The feature that stands out on this target, the F5/8 type C domain-containing protein from Palpitomonas bilix, is an arginine on a strand, with a glutamate close enough that one binder side chain can reach both. Structures and outcomes here are all computed: designs are ranked by how well their interfaces are predicted to score, and no affinity has been measured.

Target sequence: MTDLAEASAGGSIVMATSSDPRHPPQNIIDGHENTFWLTTGLFPQEFIIAMPQTVKLSVVKTYTVNVKKLEFECCDGAQPVNFERVFEHVSTSDQGGKIQREVHKMTARQCKFLRFTITAAFDNFAAVHMIKVEGTPA

Starting binder, a 68-residue minibinder: QEEEPFDFELVAEEFIERILKRFLSRYKGKNVTIEFEFYPIDENEAELYIWIYADGVEVDFYELNFRR

The two are predicted to dock like this:
């Protein structure tokens, strides 16, 4: 089963608030857990993934470092605006600096654009190694 | 079923509105102002620079990259 947001499945990063060329936002969806997007400024920091088509989304998997608060929103319009909140996750541990692997199950809903916002971190930077999503094409 | 190109200016405006609301809450009781510059690079890329001031002092800065 292919991750519906991965670049090889047609996903793309349409906006990001940090762009370190050694750790660009495209690393979030390149399918490699050992690459990452690195934040380069104050929080909040966010990015938007566009899928090639609307998906009835039911699972979001996140692989992050130093993230204390993470918000996920999505929308299914023609433009990546008017997002609705799906969940907020607050971590109580930085896992000793290791990758925080989280699985977020949700009531299926139609999403075309995915917005992730890091609103708090355990350090002055955070990293996103990978986002995977599961669902069915709408 | 026609697909519209992503409107980077629309996304930028929505972000600016959200950031302004957040910083008004963070700096409650101060005069918060935002200056921004939007630069279309080509049909597939744009940049947005945002400076945030509280009582005339720069307190934050963002550089957003947009890509189709």
């Amino acid at each position: 089963m292919t991750d519906l947001a991965e670049a090889s499945a047609g996903g793309s990063i349409v906006m990001a608030t940090s762009s370190d060329p050694r750790h660009p936002p495209q690393n979030i969806i390149d399918g490699h857990e050992n690459t990452f997007w690195l934040t380069t400024g104050l929080f909040p920091q966010e990015f938007i993934i566009a899928m090639p088509q609307t998906v009835k989304l039911s699972v979001v998997k996140t692989y992050t470092v130093n993230v204390k608060k993470l918000e996920f929103e999505c929308c299914d319009g023609a433009q990546p605006v008017n997002f609705e909140r799906v969940f907020e996750h607050v971590s109580t541990s930085d896992q000793g600096g290791k990758i925080q692997r989280e699985v977020h199950k949700m009531t299926a809903r139609q999403c075309k654009f995915l917005r992730f916002t890091i609103t708090a971190a355990f350090d002055n930077f955070a990293a996103v190694h990978m986002i995977k999503v599961e669902g069915t094409p709408a | 079923q026609e697909e519209e190109p992503f409107d980077f200016e629309l996304v930028a405006e929505e972000f600016i509105e959200r950031i302004l609301k957040r910083f008004l809450s963070r700096y409650k009781g101060k005069n918060v102002t935002i200056e921004f510059e939007f630069y279309p690079i080509d049909e597939n890329e744009a940049e947005l620079y945002i400076w945030i001031y509280a009582d005339g002092v720069e307190v934050d800065f963002y550089e957003l990259n947009f890509r189709r």

The arginine is the target's Arg115 and the glutamate is its Glu46. In the starting model, the binder's helix 1 brings Glu14 to Arg115 and Arg18 to Glu46, although Arg18 also sits near the like charge of Arg115. The binder's strand 3 pairs with the target strand through Val14 and Ala16, and its N-terminal loop meets Gln79. Each design below changes the reference, meaning the best design so far.

### Asp60Asn with Asn65Val

Both positions are on strand 3. Asp60 lies against the target's Leu42. Asn65 pairs backbone to backbone with Ala16 and hydrogen-bonds to Ser19. With both replacements, the design is predicted to bind more tightly than the start, and it becomes the reference. Asn60 now hydrogen-bonds to Leu42's backbone, while Val65 keeps the strand pairing and rests on Ser19. Losing a charge beside Leu42 and gaining a nonpolar side chain by Ala16 may both help, but the pair can't be separated.

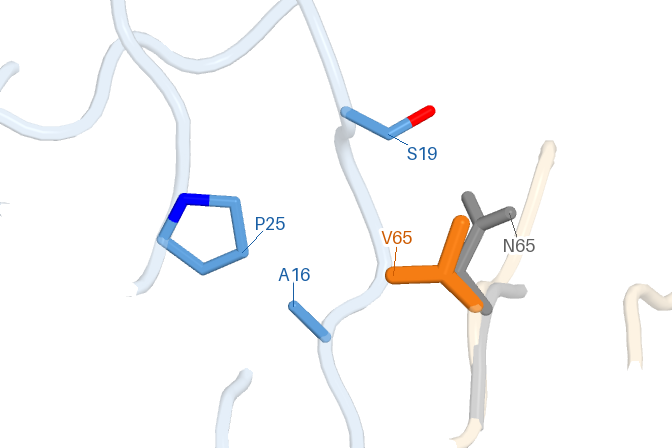
Close-up of Asn65Val, with the old side chain in gray, the new one in orange, and the target's Ala16, Ser19 and Pro25 in blue. Dashes in these pictures mark polar contacts in a single prediction; the text goes by what most predictions agree on, which may be fewer bonds.

### Glu14Gln with Glu63Gln

Glu14, on helix 1, touches the target's Val81 and forms a salt bridge with Arg115. Glu63, on strand 3, only grazes the stretch from Ala16 to Ser19. Predicted affinity is essentially unchanged, so the reference stays. Gln14 still touches Val81 but has no charge to offer Arg115, and Gln63 grazes much the same residues. The salt bridge may add little here, perhaps because charges at a water-exposed edge are already well solvated.

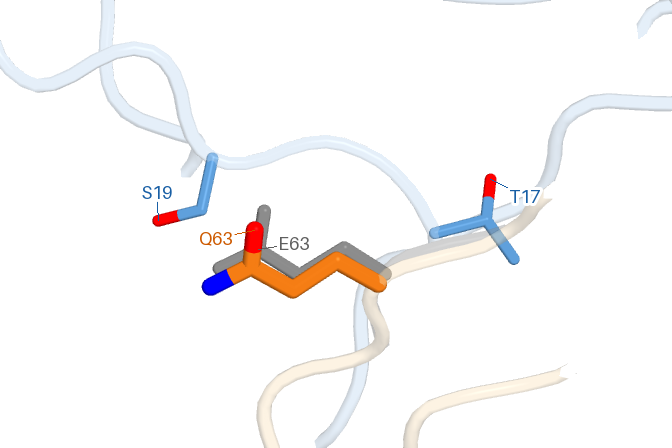
Close-up of Glu63Gln beside the target's Thr17 and Ser19.

### Asn60Pro

In the reference, Asn60 lies on the target's Leu42 and hydrogen-bonds to its backbone. Proline at this position scores below the reference and is not kept. Pro60 still touches Leu42, but the hydrogen bond is gone, as is the one from the binder's Arg26 to Phe43's backbone. Proline's rigid ring and missing backbone N–H generally suit a strand poorly, which is a likely reason.

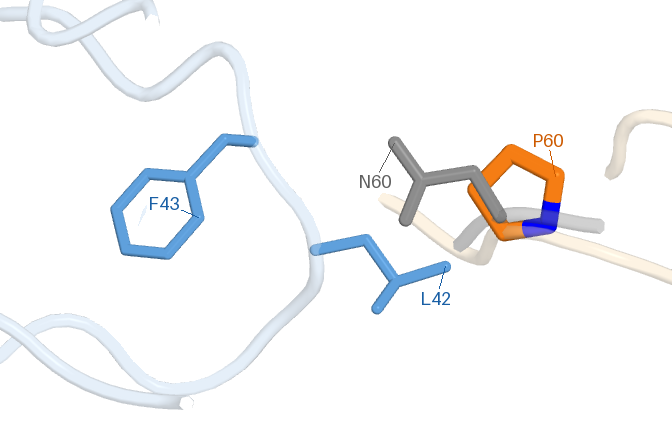
Close-up of Asn60Pro near the target's Leu42 and Phe43.

### Tyr62Asp

Tyr62, on strand 3, covers the target's Thr17 and Pro44, and its side chain hydrogen-bonds to Pro44's backbone. Aspartate is predicted to impair binding severely, and the reference stands. Asp62 makes only slight contact with Thr17 and Gln45. Other contacts go too, including Ile19 on Pro44 and the salt bridge between the binder's Arg22 and the target's Glu71. A small, charged side chain probably can't replace an aromatic ring against proline.

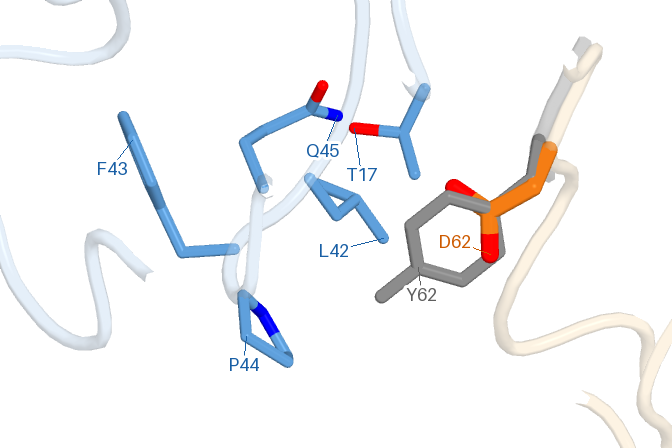
Close-up of Tyr62Asp with the target's Thr17, Leu42, Phe43, Pro44 and Gln45.

### Arg67Phe

Arg67, near the end of strand 3, pairs backbone to backbone with the target's Val14, while its side chain makes no listed contact. With phenylalanine, predicted affinity increases clearly, and this single replacement joins the reference. The backbone pairing survives, and Phe67 now lies on Ile13 and Gln26. The likely gain is nonpolar surface buried against Ile13.

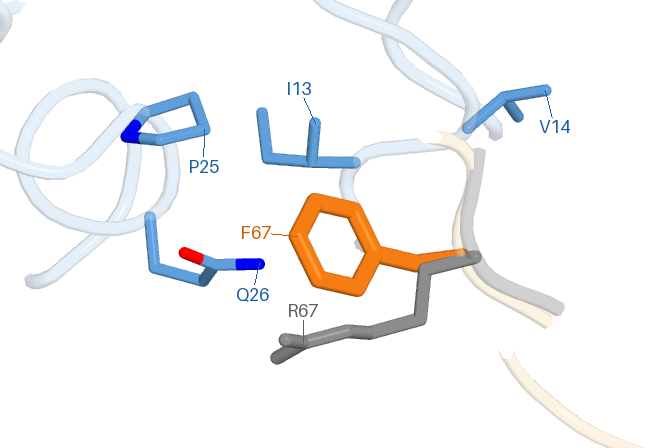
Close-up of Arg67Phe with the target's Ile13, Val14, Pro25 and Gln26.

### Phe6Tyr with Arg22Glu

Phe6, in the N-terminal loop, sits among the target's Val14, Ala50, Pro80 and Phe113. Arg22, on helix 1, touches Pro44 and forms a salt bridge with Glu71. The double replacement scores level with the reference, which is retained. Tyr6 keeps all its neighbors but Ala50. Glu22 barely reaches Pro44 and, sharing Glu71's charge, can't form the salt bridge. That bridge may contribute little, though a small gain at one position could mask a small loss at the other.

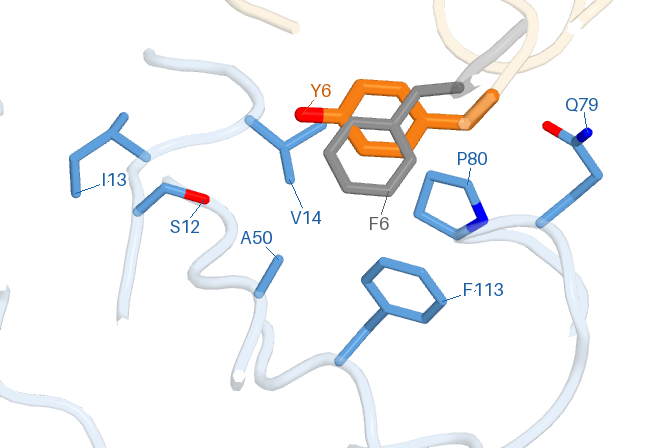
Close-up of Phe6Tyr with the target's Ser12, Ile13, Val14, Ala50, Gln79, Pro80 and Phe113.

### Phe6Tyr

Here the loop replacement is tried alone, starting from the same Phe6 contacts with Val14, Ala50, Pro80 and Phe113. Binding is predicted to be no different, and the reference keeps Phe6. Tyr6 touches the same four residues. The aromatic ring seems to be what matters, with the added hydroxyl making little difference.

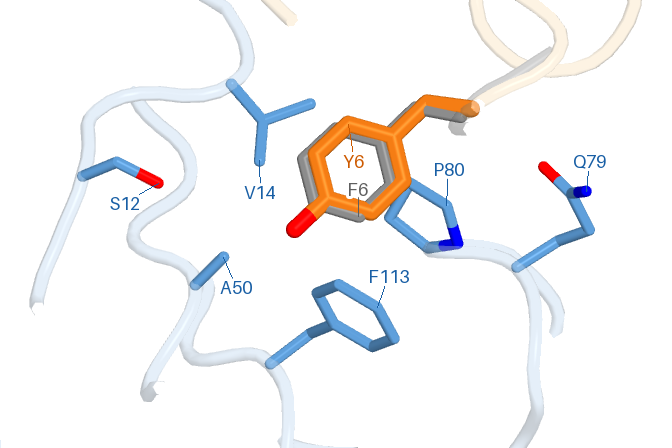
Close-up of Phe6Tyr with the target's Ser12, Val14, Ala50, Gln79, Pro80 and Phe113.

### Asn60Tyr with Val65Trp

Asn60 lies on the target's Leu42. Val65 pairs with Ala16 through its backbone and touches Ala16 and Ser19 with its side chain. This design is predicted to bind more weakly, so neither replacement is carried forward. Tyr60 stays on Leu42, and Trp65 keeps the pairing and Ser19 but loses its side-chain contact with Ala16. Phe67 also comes off Gln26, and Ile19 off Pro44. Tryptophan may be too bulky beside Ala16, but tyrosine could share the blame.

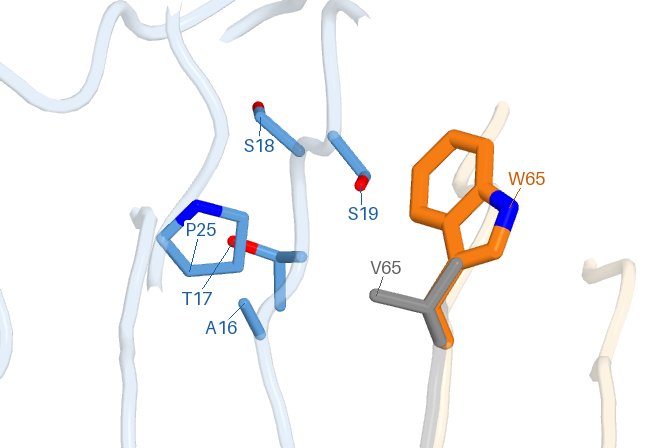
Close-up of Val65Trp with the target's Ala16, Thr17, Ser18, Ser19 and Pro25.

### Asn60Phe

Asn60 again starts against the target's Leu42. Phenylalanine neither raises nor lowers predicted affinity appreciably, and asparagine stays in the reference. Phe60 covers Leu42 and reaches Phe43 as well. The extra nonpolar contact brings no visible benefit, perhaps because the larger ring also leaves more greasy surface exposed to water.

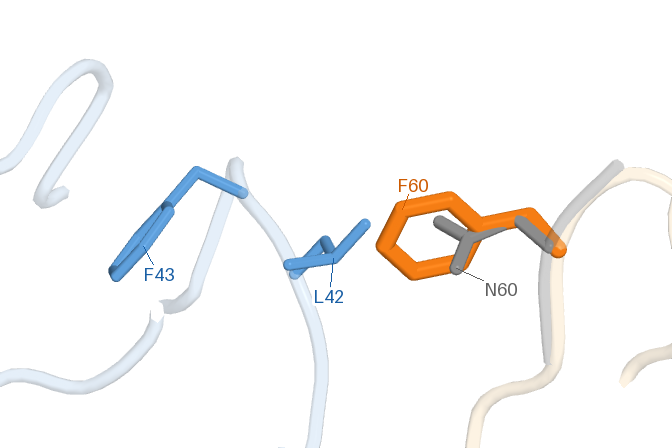
Close-up of Asn60Phe with the target's Leu42 and Phe43.

### Tyr62Phe

Tyr62 touches the target's Thr17 and hydrogen-bonds through its side chain to Pro44's backbone. Removing the hydroxyl leaves the prediction about where it was, and the reference keeps tyrosine. Phe62 can't make that hydrogen bond, but it rests on Pro44 instead. Nonpolar contact between ring and proline plausibly makes up for the lost bond.

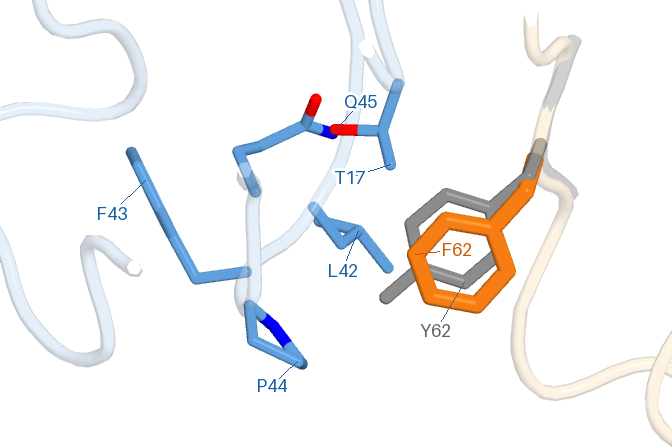
Close-up of Tyr62Phe with the target's Thr17, Leu42, Phe43, Pro44 and Gln45.

### Phe67Val

Phe67 covers the target's Ile13 and Gln26 while its backbone pairs with Val14. Valine is predicted to weaken binding, so phenylalanine remains. Val67 holds the backbone pairing but touches neither Ile13 nor Gln26. It is nonpolar too, so size is the likely shortfall: it is too short to cover what the ring covers.

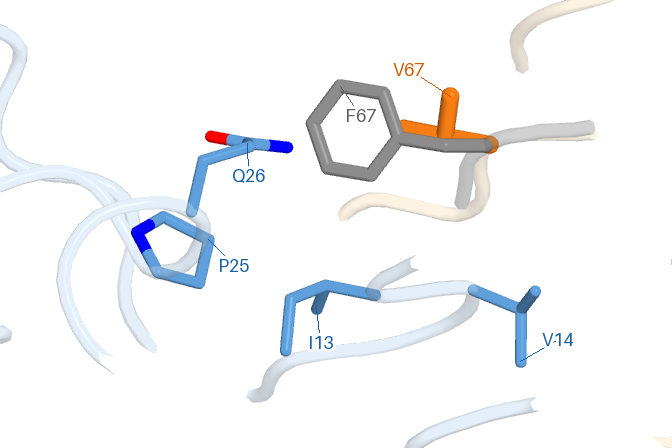
Close-up of Phe67Val with the target's Ile13, Val14, Pro25 and Gln26.

### Leu10Phe with Arg22His

Both positions are on helix 1. Leu10 touches the target's Gln79 and Val81, while Arg22 touches Pro44 and forms a salt bridge with Glu71. The pair scores about even with the reference, which doesn't change. Phe10 keeps Val81 but not Gln79, and His22 keeps Pro44 but not the salt bridge. Tyr62 gains contact with Gln45, and Glu63 with Ser19, which may offset the losses.

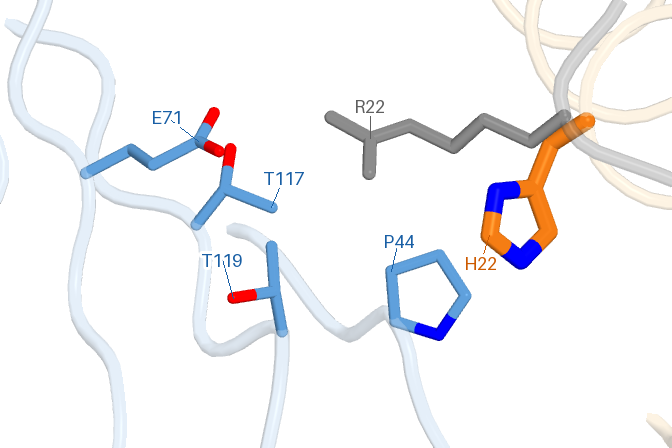
Close-up of Arg22His with the target's Pro44, Glu71, Thr117 and Thr119.

### Glu63Val with Leu64Val

These neighbors are on strand 3. Glu63 grazes the target's Ala16, Thr17 and Ser18, and Leu64 lies on Met15 and Thr17. Together, the two valines are predicted to improve binding, and both enter the reference. Their own contacts hardly change, though the binder's Phe15 now reaches Met15. Contacts alone don't explain the gain. Valine's branched side chain favors strands, so a steadier strand is one possibility, and the credit stays shared.

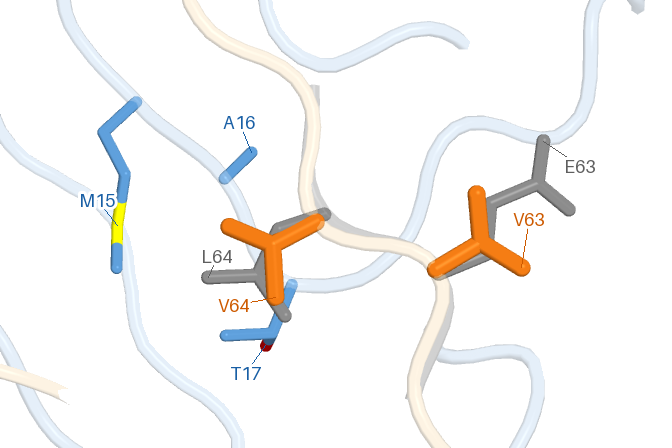
Close-up of Leu64Val and Glu63Val with the target's Met15, Ala16 and Thr17.

### Phe15Leu with Phe61Lys

Phe15, on helix 1, covers the target's Met15, Thr17 and Glu46. Phe61, on strand 3, has no steady contact with the target. Predicted affinity holds steady, and the reference is kept. Leu15 covers the same three residues, and Lys61 remains clear of the target. Leucine is probably large and nonpolar enough to do the ring's work here.

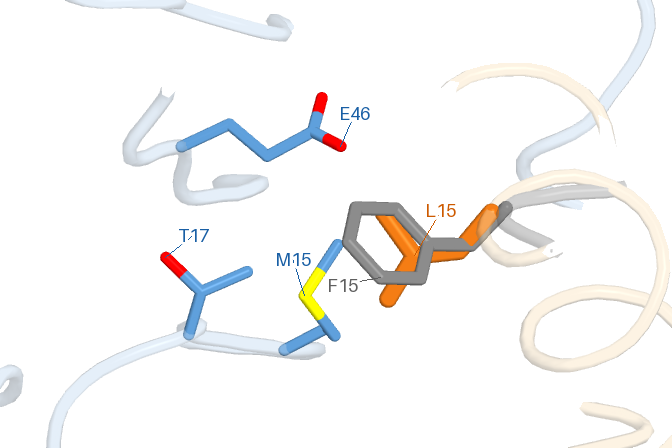
Close-up of Phe15Leu with the target's Met15, Thr17 and Glu46.

### Phe6Tyr with Phe15Leu

Phe6 touches the target's Val14, Ala50 and Phe113, and Phe15 again covers Met15, Thr17 and Glu46. Combining the two replacements gives no meaningful change, so both phenylalanines stay. Tyr6 keeps its contacts and adds Pro80, while Leu15 keeps all of its own. Each swap preserves a sizable, largely nonpolar side chain, which fits the flat result.

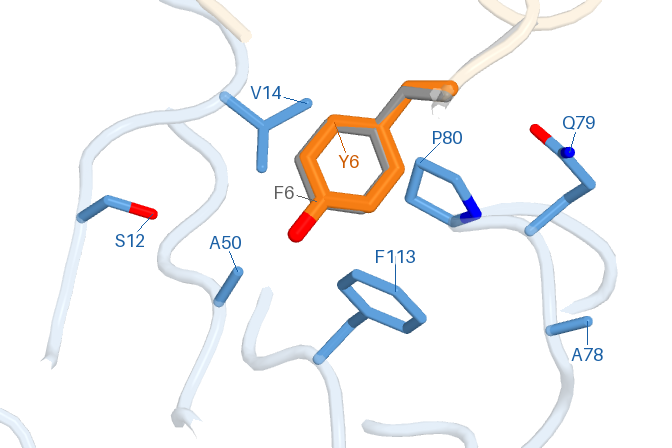
Close-up of Phe6Tyr with the target's Ser12, Val14, Ala50, Ala78, Gln79, Pro80 and Phe113.

### Asp42Thr

Asp42, on strand 1, has no steady contact with the target. Threonine scores on a par with the reference, which is unchanged. Thr42 makes no steady contact either, so a neutral outcome is unsurprising.

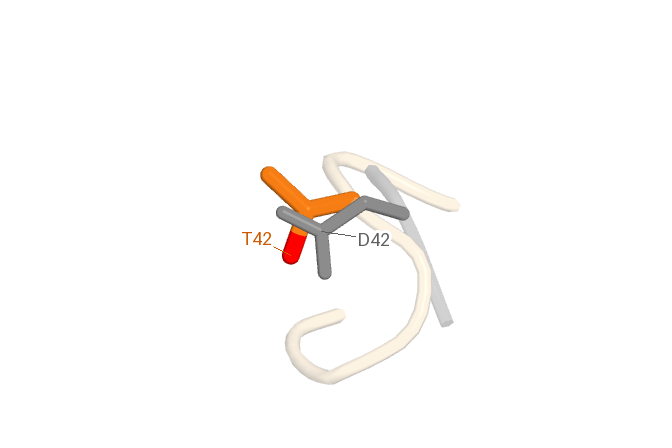
Close-up of Asp42Thr, where no target residue is close enough to be drawn.

### Arg22Thr with Pro40Asp

Arg22 holds its salt bridge with the target's Glu71, whereas Pro40, on strand 1, touches nothing on the target. This pair scores far below the reference and is dropped. Thr22 has no steady contact, Asp40 still has none, and Tyr62 loses both Thr17 and its hydrogen bond to Pro44's backbone. The lost salt bridge is a weak explanation, since glutamate and histidine at position 22 also lose it without a clear penalty. The contacts don't settle the cause.

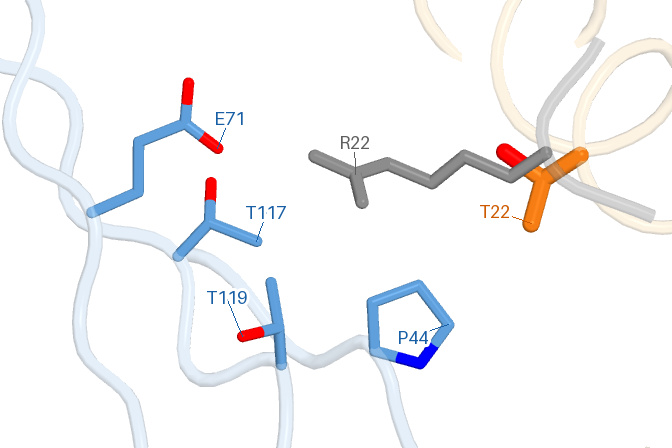
Close-up of Arg22Thr with the target's Pro44, Glu71, Thr117 and Thr119.

### Arg18Leu with Arg26Ser

Arg18 forms a salt bridge with the target's Glu46 and lies along Arg115 despite the like charge. Arg26 hydrogen-bonds through its side chain to Phe43's backbone. Predicted affinity decreases sharply, and both arginines stay. The model no longer places this binder reliably, so there are no new contacts to interpret. Neither leucine nor serine can supply the lost positive charge, a probable factor, but the two losses can't be separated.

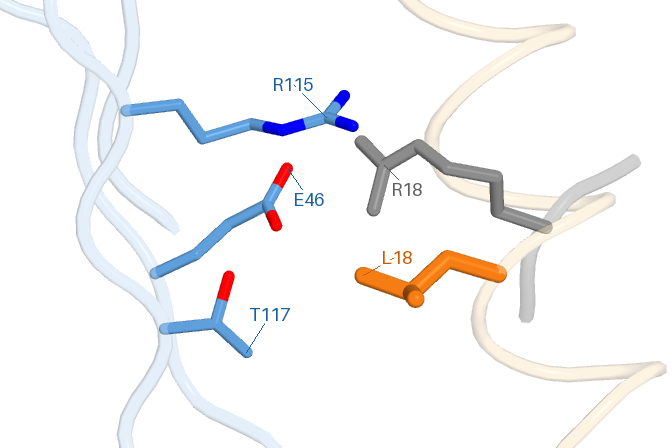
Close-up of Arg18Leu with the target's Glu46, Arg115 and Thr117.

### The best design and what this target wants

The best design carries Asp60Asn, Glu63Val, Leu64Val, Asn65Val and Arg67Phe, and is predicted to bind far more tightly than the start.

Final binder: QEEEPFDFELVAEEFIERILKRFLSRYKGKNVTIEFEFYPIDENEAELYIWIYADGVEVNFYVVVFFR

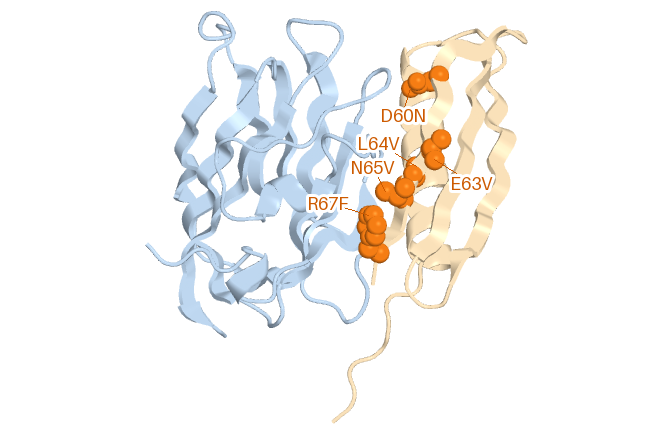
The whole final complex, with the target in pale blue, the binder in pale orange, and the side chains that differ from the start as orange spheres.

The predictions favor a largely nonpolar strand 3 along the target's edge strand. Position 67 gives the clearest lesson: phenylalanine, over Ile13 and Gln26, beats both arginine and valine in single replacements. Position 62 wants an aromatic ring near Thr17 and Pro44, with or without the hydroxyl, and not aspartate. Position 60, by Leu42, accepts asparagine or phenylalanine but not proline. Valines at 63, 64 and 65 are favored, though each arrived alongside another change, and tryptophan at 65 is suspect only as part of a pair.

Elsewhere, position 6 takes phenylalanine or tyrosine, and position 15 takes phenylalanine or leucine. Arg18 and Arg26 are best kept together, since only their joint loss was tried. The salt bridges from Glu14 and Arg22 look less critical, but those tests also came in pairs, and Arg22Thr with Pro40Asp is a combination to avoid.